Designing a minibinder for a YCII-related domain-containing protein

The target is a YCII-related domain-containing protein from Betaproteobacteria.

Target sequence: MSLKHVVILRAGPQWQAGQPLRSQRFHVEHLAHWGKWLNKGLLLEGGHFMDHSGGLMILAEGVTEEDAMDFASKDPAVKNGVLIAYVKPWYQTVTSLVAAPTARPRDPDRF

Starting binder: VKTRAQQLLERLQEAFRRLERDPDDDDAYEAFARAVIAIARVGGDPEVERAAARLFRRYDQVMEDAARRQQ

Backbone model:
Amino acid sequence: MSLKHVVILRAGPQWQAGQPLRSQRFHVEHLAHWGKWLNKGLLLEGGHFMDHSGGLMILAEGVTEEDAMDFASKDPAVKNGVLIAYVKPWYQTVTSLVAAPTARPRDPDRF
Amino acid sequence: VKTRAQQLLERLQEAFRRLERDPDDDDAYEAFARAVIAIARVGGDPEVERAAARLFRRYDQVMEDAARRQQ
């Protein structure tokens, strides 16, 4: 069975309205935090919404909801109220691929 | 001969200097972000970690100052 979890990051009470994610306080600490899971293969993709409302993290198969929430809650941007994290279980119901997904086609130039 | 961590710190510093000159430089931001993540992967050099931490605090200031100028 293939179950993934996603982390939805929304603007929190300390988010500076009208500013992109990279200009928010604690942004570098946020990068470094999620970089740990990217480097361990536990984070597959990360990005931010272009309407400056937050971001999305797609986690590797096998990462539990408990581990995802624990890790997300320790993100300095979440701890300091810049972001609010939600974890949702996610099953693929529609995809262009039946086989295993390929690696990202280029260097991740975004989270 | 420089270690991998030291090489990554130099990349971080270079990208940061570009961001200081132009906080809207997308290529500089991308280089900065990649270096932050790569240093976290390598780990294990306290001097590199301390130097990076100083840049992280300065990053906040650079972006705060840029945001004020847009107002």

All structures here are computed, and each mutation's effect is inferred from the modelled interface rather than measured.

The first candidate carries R34F, in the binder's second helix. Where this mutation is made, predicted affinity slips. The arginine only grazes target D109, whereas the phenylalanine lies against target D109, R110 and F111, and binder M63 gains contact with target R22. The added contacts do not explain the loss, and the starting design remains the reference.

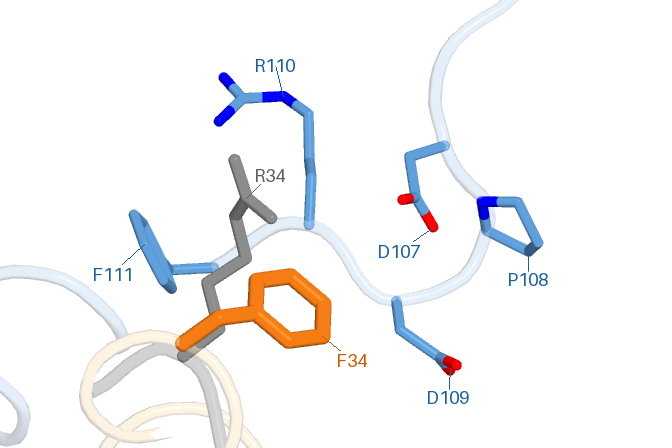
R34F beside target residues D107 to F111, with the old side chain gray, the new one orange and the target's residues blue. These views use one predicted model apiece and draw its polar contacts as dashes; some don't hold up in repeat predictions, and the text doesn't count them.

For the variant with D26L and R41A, both in helix 2, binding probably improves. Binder L26 rests against target R22 where the aspartate formed a salt bridge, and binder D24 now supplies that charge pairing. Binder A41 touches target N39, as the arginine did. Target R22 may benefit from having partners for both its charged tip and its hydrocarbon stem, though neither mutation can be credited alone. This becomes the reference.

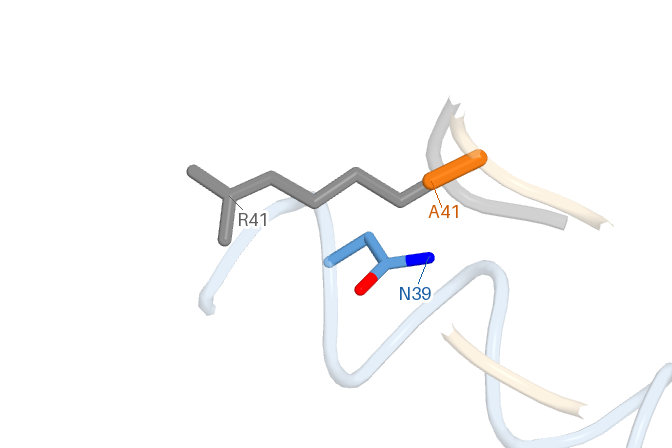
R41A beside target N39.

With A33T and V36Y together, predicted affinity falls far below the reference. In the reference, binder A33 meets target L31, and binder V36 sits against target V28 and A32. The candidate has no reliable docked arrangement. A tyrosine may be too bulky for the valine's place against the target helix, but the pair leaves that unproven, and both are dropped.

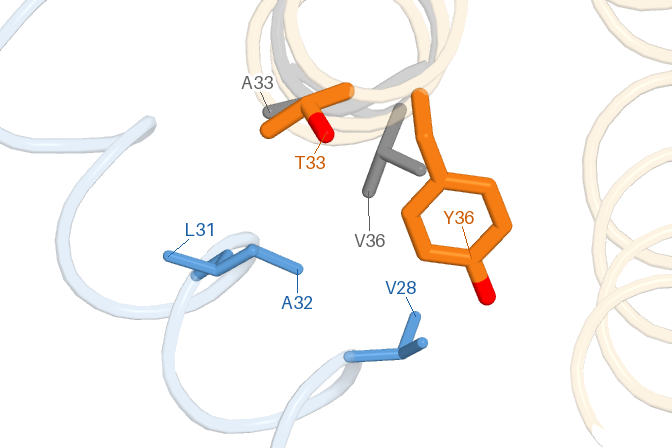
V36Y and A33T with target V28, L31 and A32.

Where R34F is made on the current reference, predicted affinity drops sharply. The arginine has no stable target partner, while the ring reaches target R106, P108 and F111. On both backgrounds, then, new contact with the target's C-terminal stretch accompanies a poorer result, and the arginine stays.

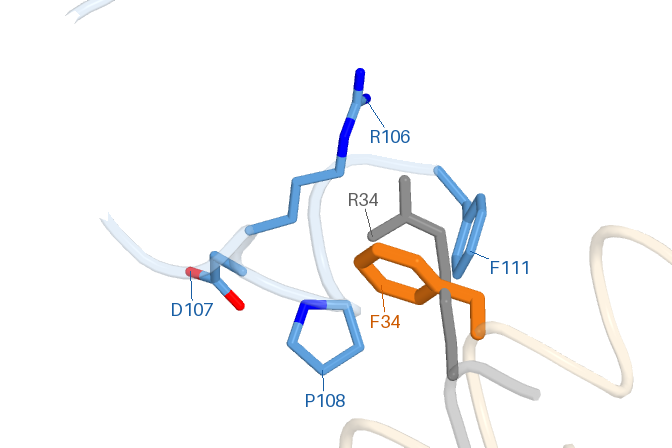
R34F with target R106, D107, P108 and F111.

For the A33L variant, binding probably deteriorates. Leucine touches target L31 as alanine did, but the binder shifts. Binder I37 loses target G35, L38 and its backbone hydrogen bond to N39, while binder A40 picks up target A32 and G35, and binder A41 takes over the hydrogen bond. The larger side chain may force a less favorable seating, and it is not kept.

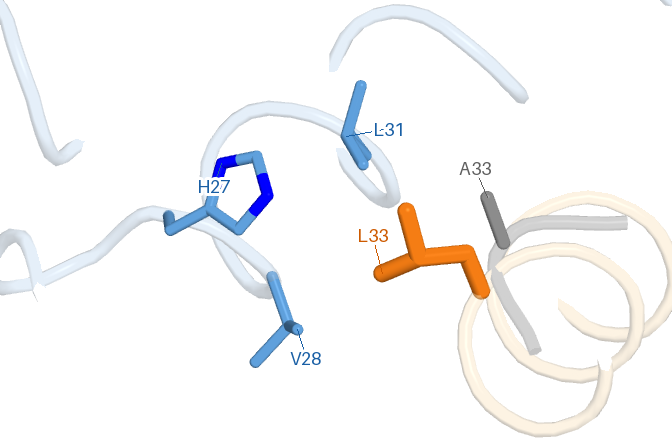
A33L with target H27, V28 and L31.

The pair R11E and A33T raises predicted affinity above the reference. Binder position 11, in helix 1, has no lasting target contact before or after, and T33 keeps the alanine's contact with target L31. The binder shifts again: its I37 leaves target G35, L38 and N39 and joins binder V36 against target L31, while binder A40 meets target A32. Closer packing around that leucine could help, as could the change in charge, and the two are not separated here. Both mutations enter the reference.

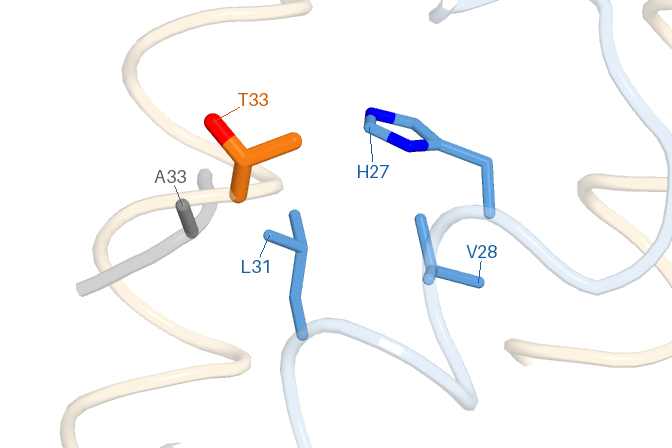
A33T with target H27, V28 and L31.

Where D24G and I37T are made, predicted affinity plunges. The first removes the binder loop's salt bridge to target R22, and the second puts a smaller, more polar residue in place of an isoleucine that covers target L31. No dependable binding mode emerges. Either loss could be responsible, and the reference stands.

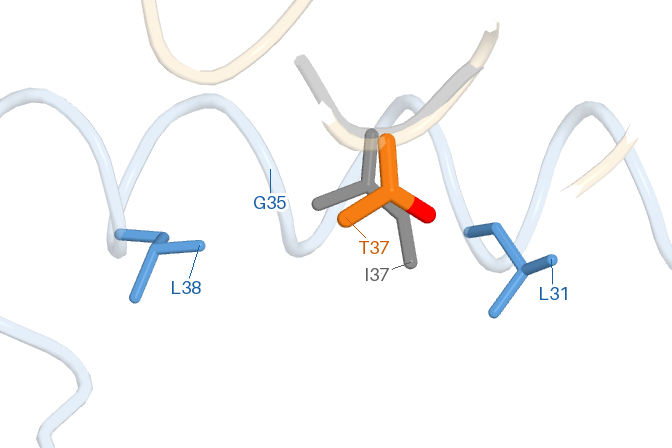
I37T with target L31, G35 and L38.

For the A67V variant, binding probably persists about unchanged. Near the end of binder helix 3, valine turns a glancing contact with target Q19 into fuller packing. Extra nonpolar surface at this polar edge seems to add little, so alanine stays.

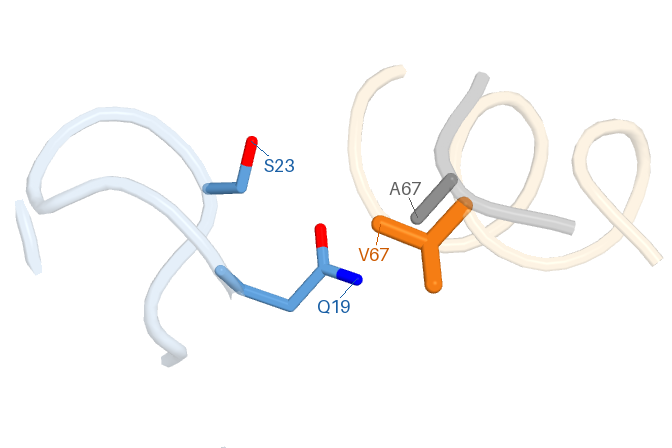
A67V with target Q19 and S23.

With V42E and Y59F, expected affinity is greatly diminished. In the reference, binder V42 just brushes target N39, while Y59, in binder helix 3, lies against target V28 and hydrogen-bonds to the backbone of target R22. The candidate cannot be placed with confidence. Phenylalanine lacks the hydroxyl for that bond, a plausible cost, but the new charge at 42 may also matter. Neither is kept.

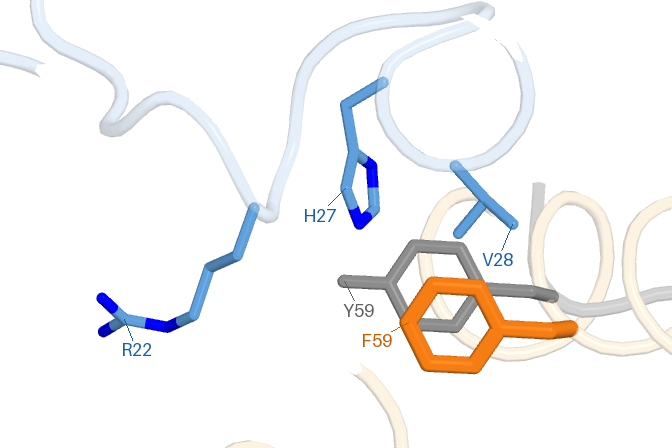
Y59F with target R22, H27 and V28.

Where F32V and V36Y are made in helix 2, predicted affinity falls steeply. Binder F32 covers target V28, which the shorter valine hardly reaches. Binder V36 touches target V28, L31 and A32, and the tyrosine retains only V28. Both positions lose nonpolar contact, and both candidates containing V36Y fare badly, although it is never tried alone. The reference holds.

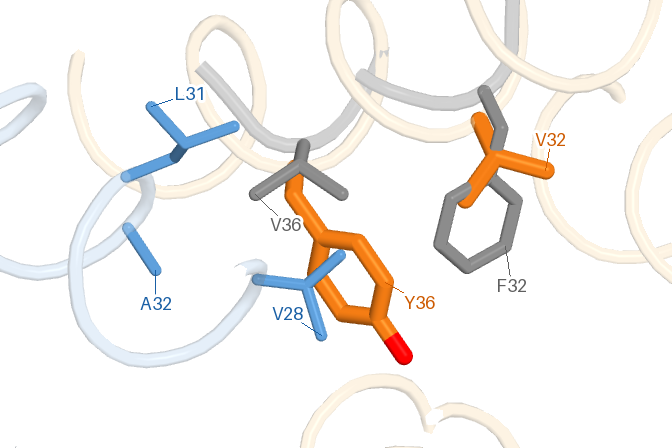
V36Y and F32V with target V28, L31 and A32.

For the variant with I37L and A40W, binding probably deteriorates severely. In the reference, binder I37 meets target L31, and binder A40 lies against target A32 and G35. The candidate finds no trustworthy pose. Alanine and glycine let a neighboring helix approach closely, so tryptophan likely has no room there, though the leucine may contribute too. Both are discarded.

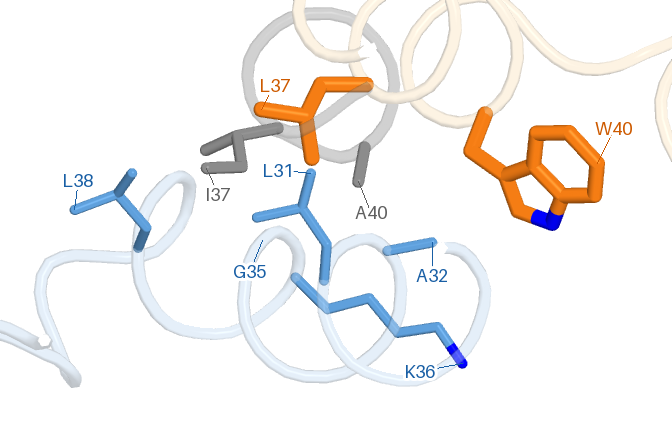
I37L and A40W with target L31, A32, G35, K36 and L38.

The reversions T33A and A41R leave predicted affinity about level with the reference. Binder A33 still touches target L31. Binder R41 keeps contact with target N39 but loses the backbone hydrogen bond and approaches the like-charged target R104. The binder shifts: its L26 trades target R22 for M50, its Y29 and F32 gain target H48 and L31 respectively, and its V36 loses target V28 and L31. Gains and losses may balance, and threonine at 33 appears not to be essential. The reference is unchanged.

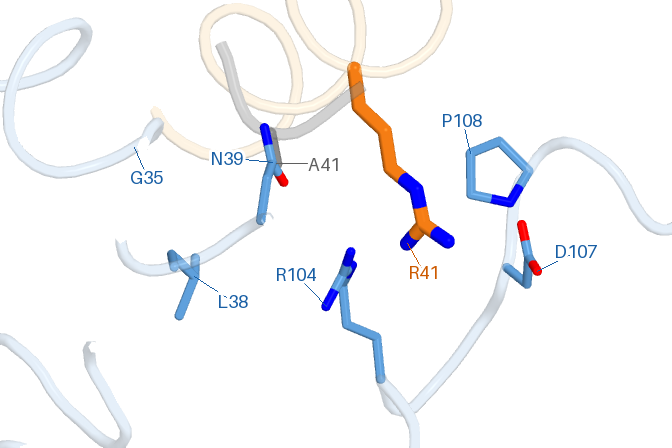
A41R with target G35, L38, N39, R104, D107 and P108.

Where F56M is made in helix 3, predicted affinity climbs. Methionine meets the same target residues as phenylalanine: V28, E29 and A32. The contacts alone do not explain the gain, but a flexible nonpolar chain may fit this surface better than a rigid ring. The mutation joins the reference.

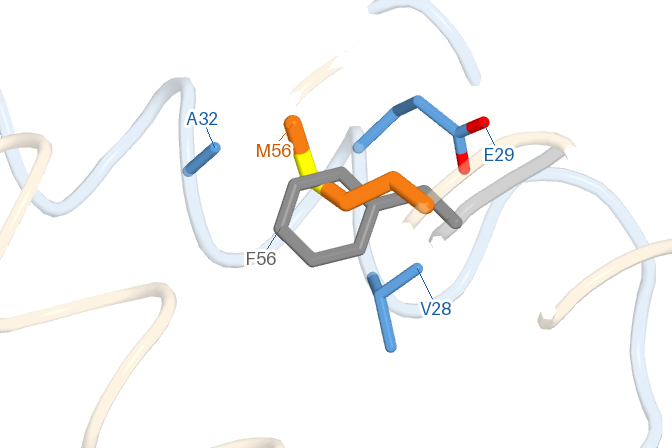
F56M with target V28, E29 and A32.

For the F32Y variant, binding probably weakens. Both rings lie against target V28, so the contacts reveal no cause. The added hydroxyl may be poorly accommodated in nonpolar surroundings, and phenylalanine stays.

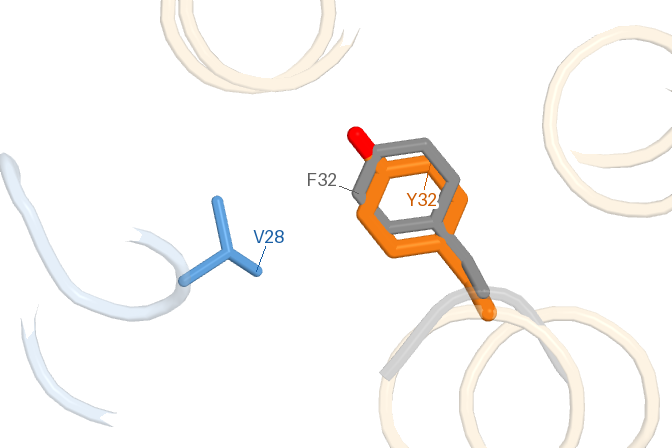
F32Y beside target V28.

With V42Q and M63N, predicted affinity ends up far below the reference. Binder position 42 has no consistent target contact with either residue. In helix 3, N63 keeps the methionine's contact with target S23 and adds a hydrogen bond to the backbone of target R22. That bond may not repay the loss of a long nonpolar side chain. However, both candidates that make position 42 polar do badly, so an effect within the binder is also possible. Neither mutation is kept.

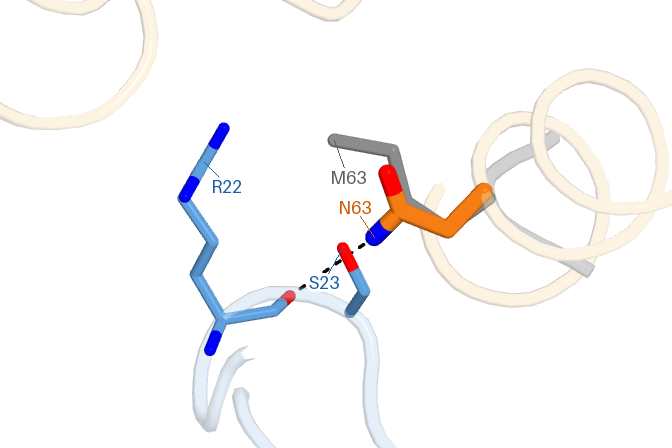
M63N with target R22 and S23.

Where L26F is made, predicted affinity is roughly preserved. The leucine rests on target R22, while the phenylalanine has no regular target partner. This suggests that the leucine's contact is dispensable, and with no gain the reference keeps L26.

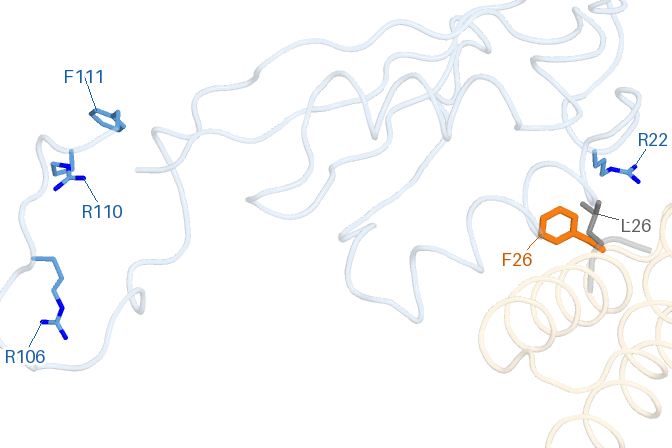
L26F with target R22, R106, R110 and F111.

For the M56D variant, binding probably deteriorates drastically. The methionine's contacts with target V28, E29 and A32 give way to a complex too uncertain to interpret. Aspartate would bring a short, charged side chain to a largely nonpolar patch beside the negative target E29, which plausibly explains the loss. Methionine stays.

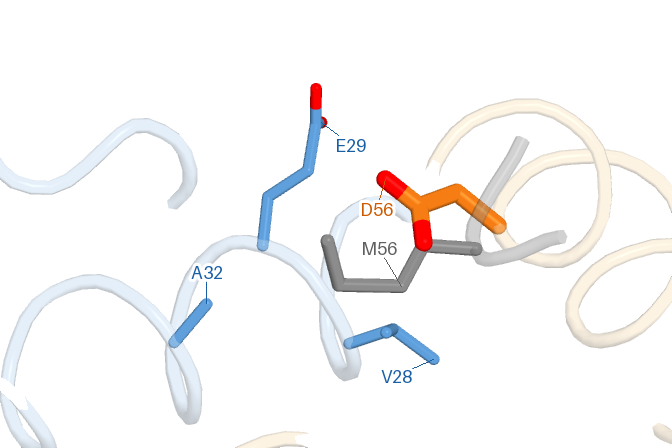
M56D with target V28, E29 and A32.

The reversions A41R and M56F lower predicted affinity relative to the reference. Binder R41 keeps the backbone hydrogen bond to target N39 but leans on target L38 instead. Binder F56 touches the same residues as methionine, and binder D60 gains a hydrogen bond to the backbone of target F26. The loss agrees with the earlier advantage of methionine, though arginine may share the cost. Neither is kept.

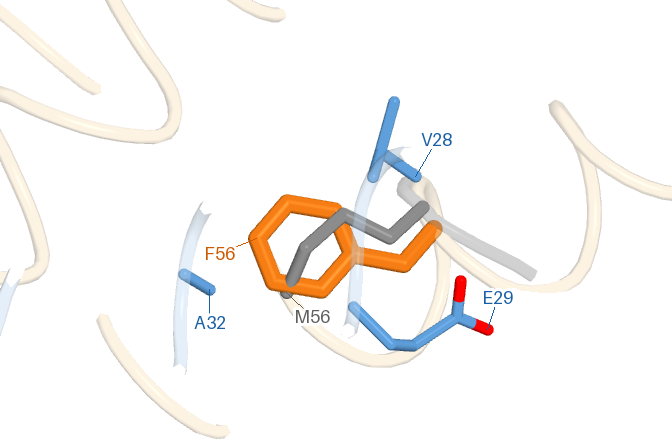
M56F with target V28, E29 and A32.

The best design overall carries R11E, D26L, A33T, R41A and F56M. It has a confidently modelled interface and is predicted to bind far better than the start.

Final binder: VKTRAQQLLEELQEAFRRLERDPDDLDAYEAFTRAVIAIAAVGGDPEVERAAARLMRRYDQVMEDAARRQQ

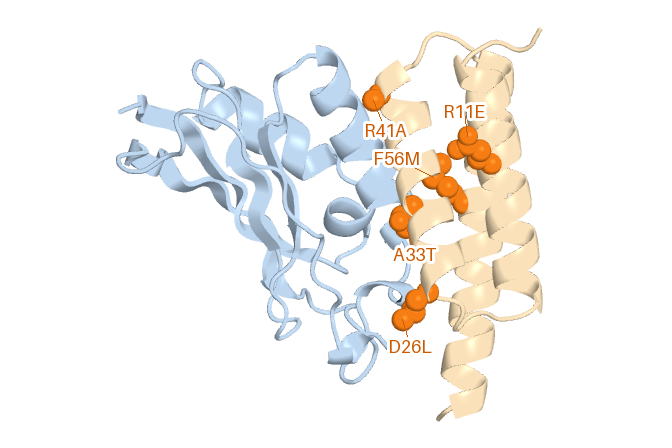
The whole final complex, with the target pale blue, the binder pale orange and side chains that differ from the start as orange spheres.

The predictions favor a binder whose second and third helices cover the target's V28, L31, A32 and G35 with closely fitted, mostly nonpolar side chains. On the binder, that means phenylalanine over tyrosine at 32, alanine or threonine over leucine at 33, and methionine over phenylalanine at 56. Binder V36, I37 and a small A40 also seem worth keeping, although they are changed only in paired mutations.

Around this core, the favored design offers target R22 a salt bridge from binder D24 and a backbone hydrogen bond from binder Y59. Binder Y29, never varied, hydrogen-bonds to target H27, binder M63 rests on target S23, and the backbone of binder A41 bonds to target N39. Binder positions 26 and 67 tolerate the larger residues tried. The predictions disfavor aspartate at binder position 56 and phenylalanine at 34 and, less certainly, bulky rings at 36 or 40 and polar residues at 42.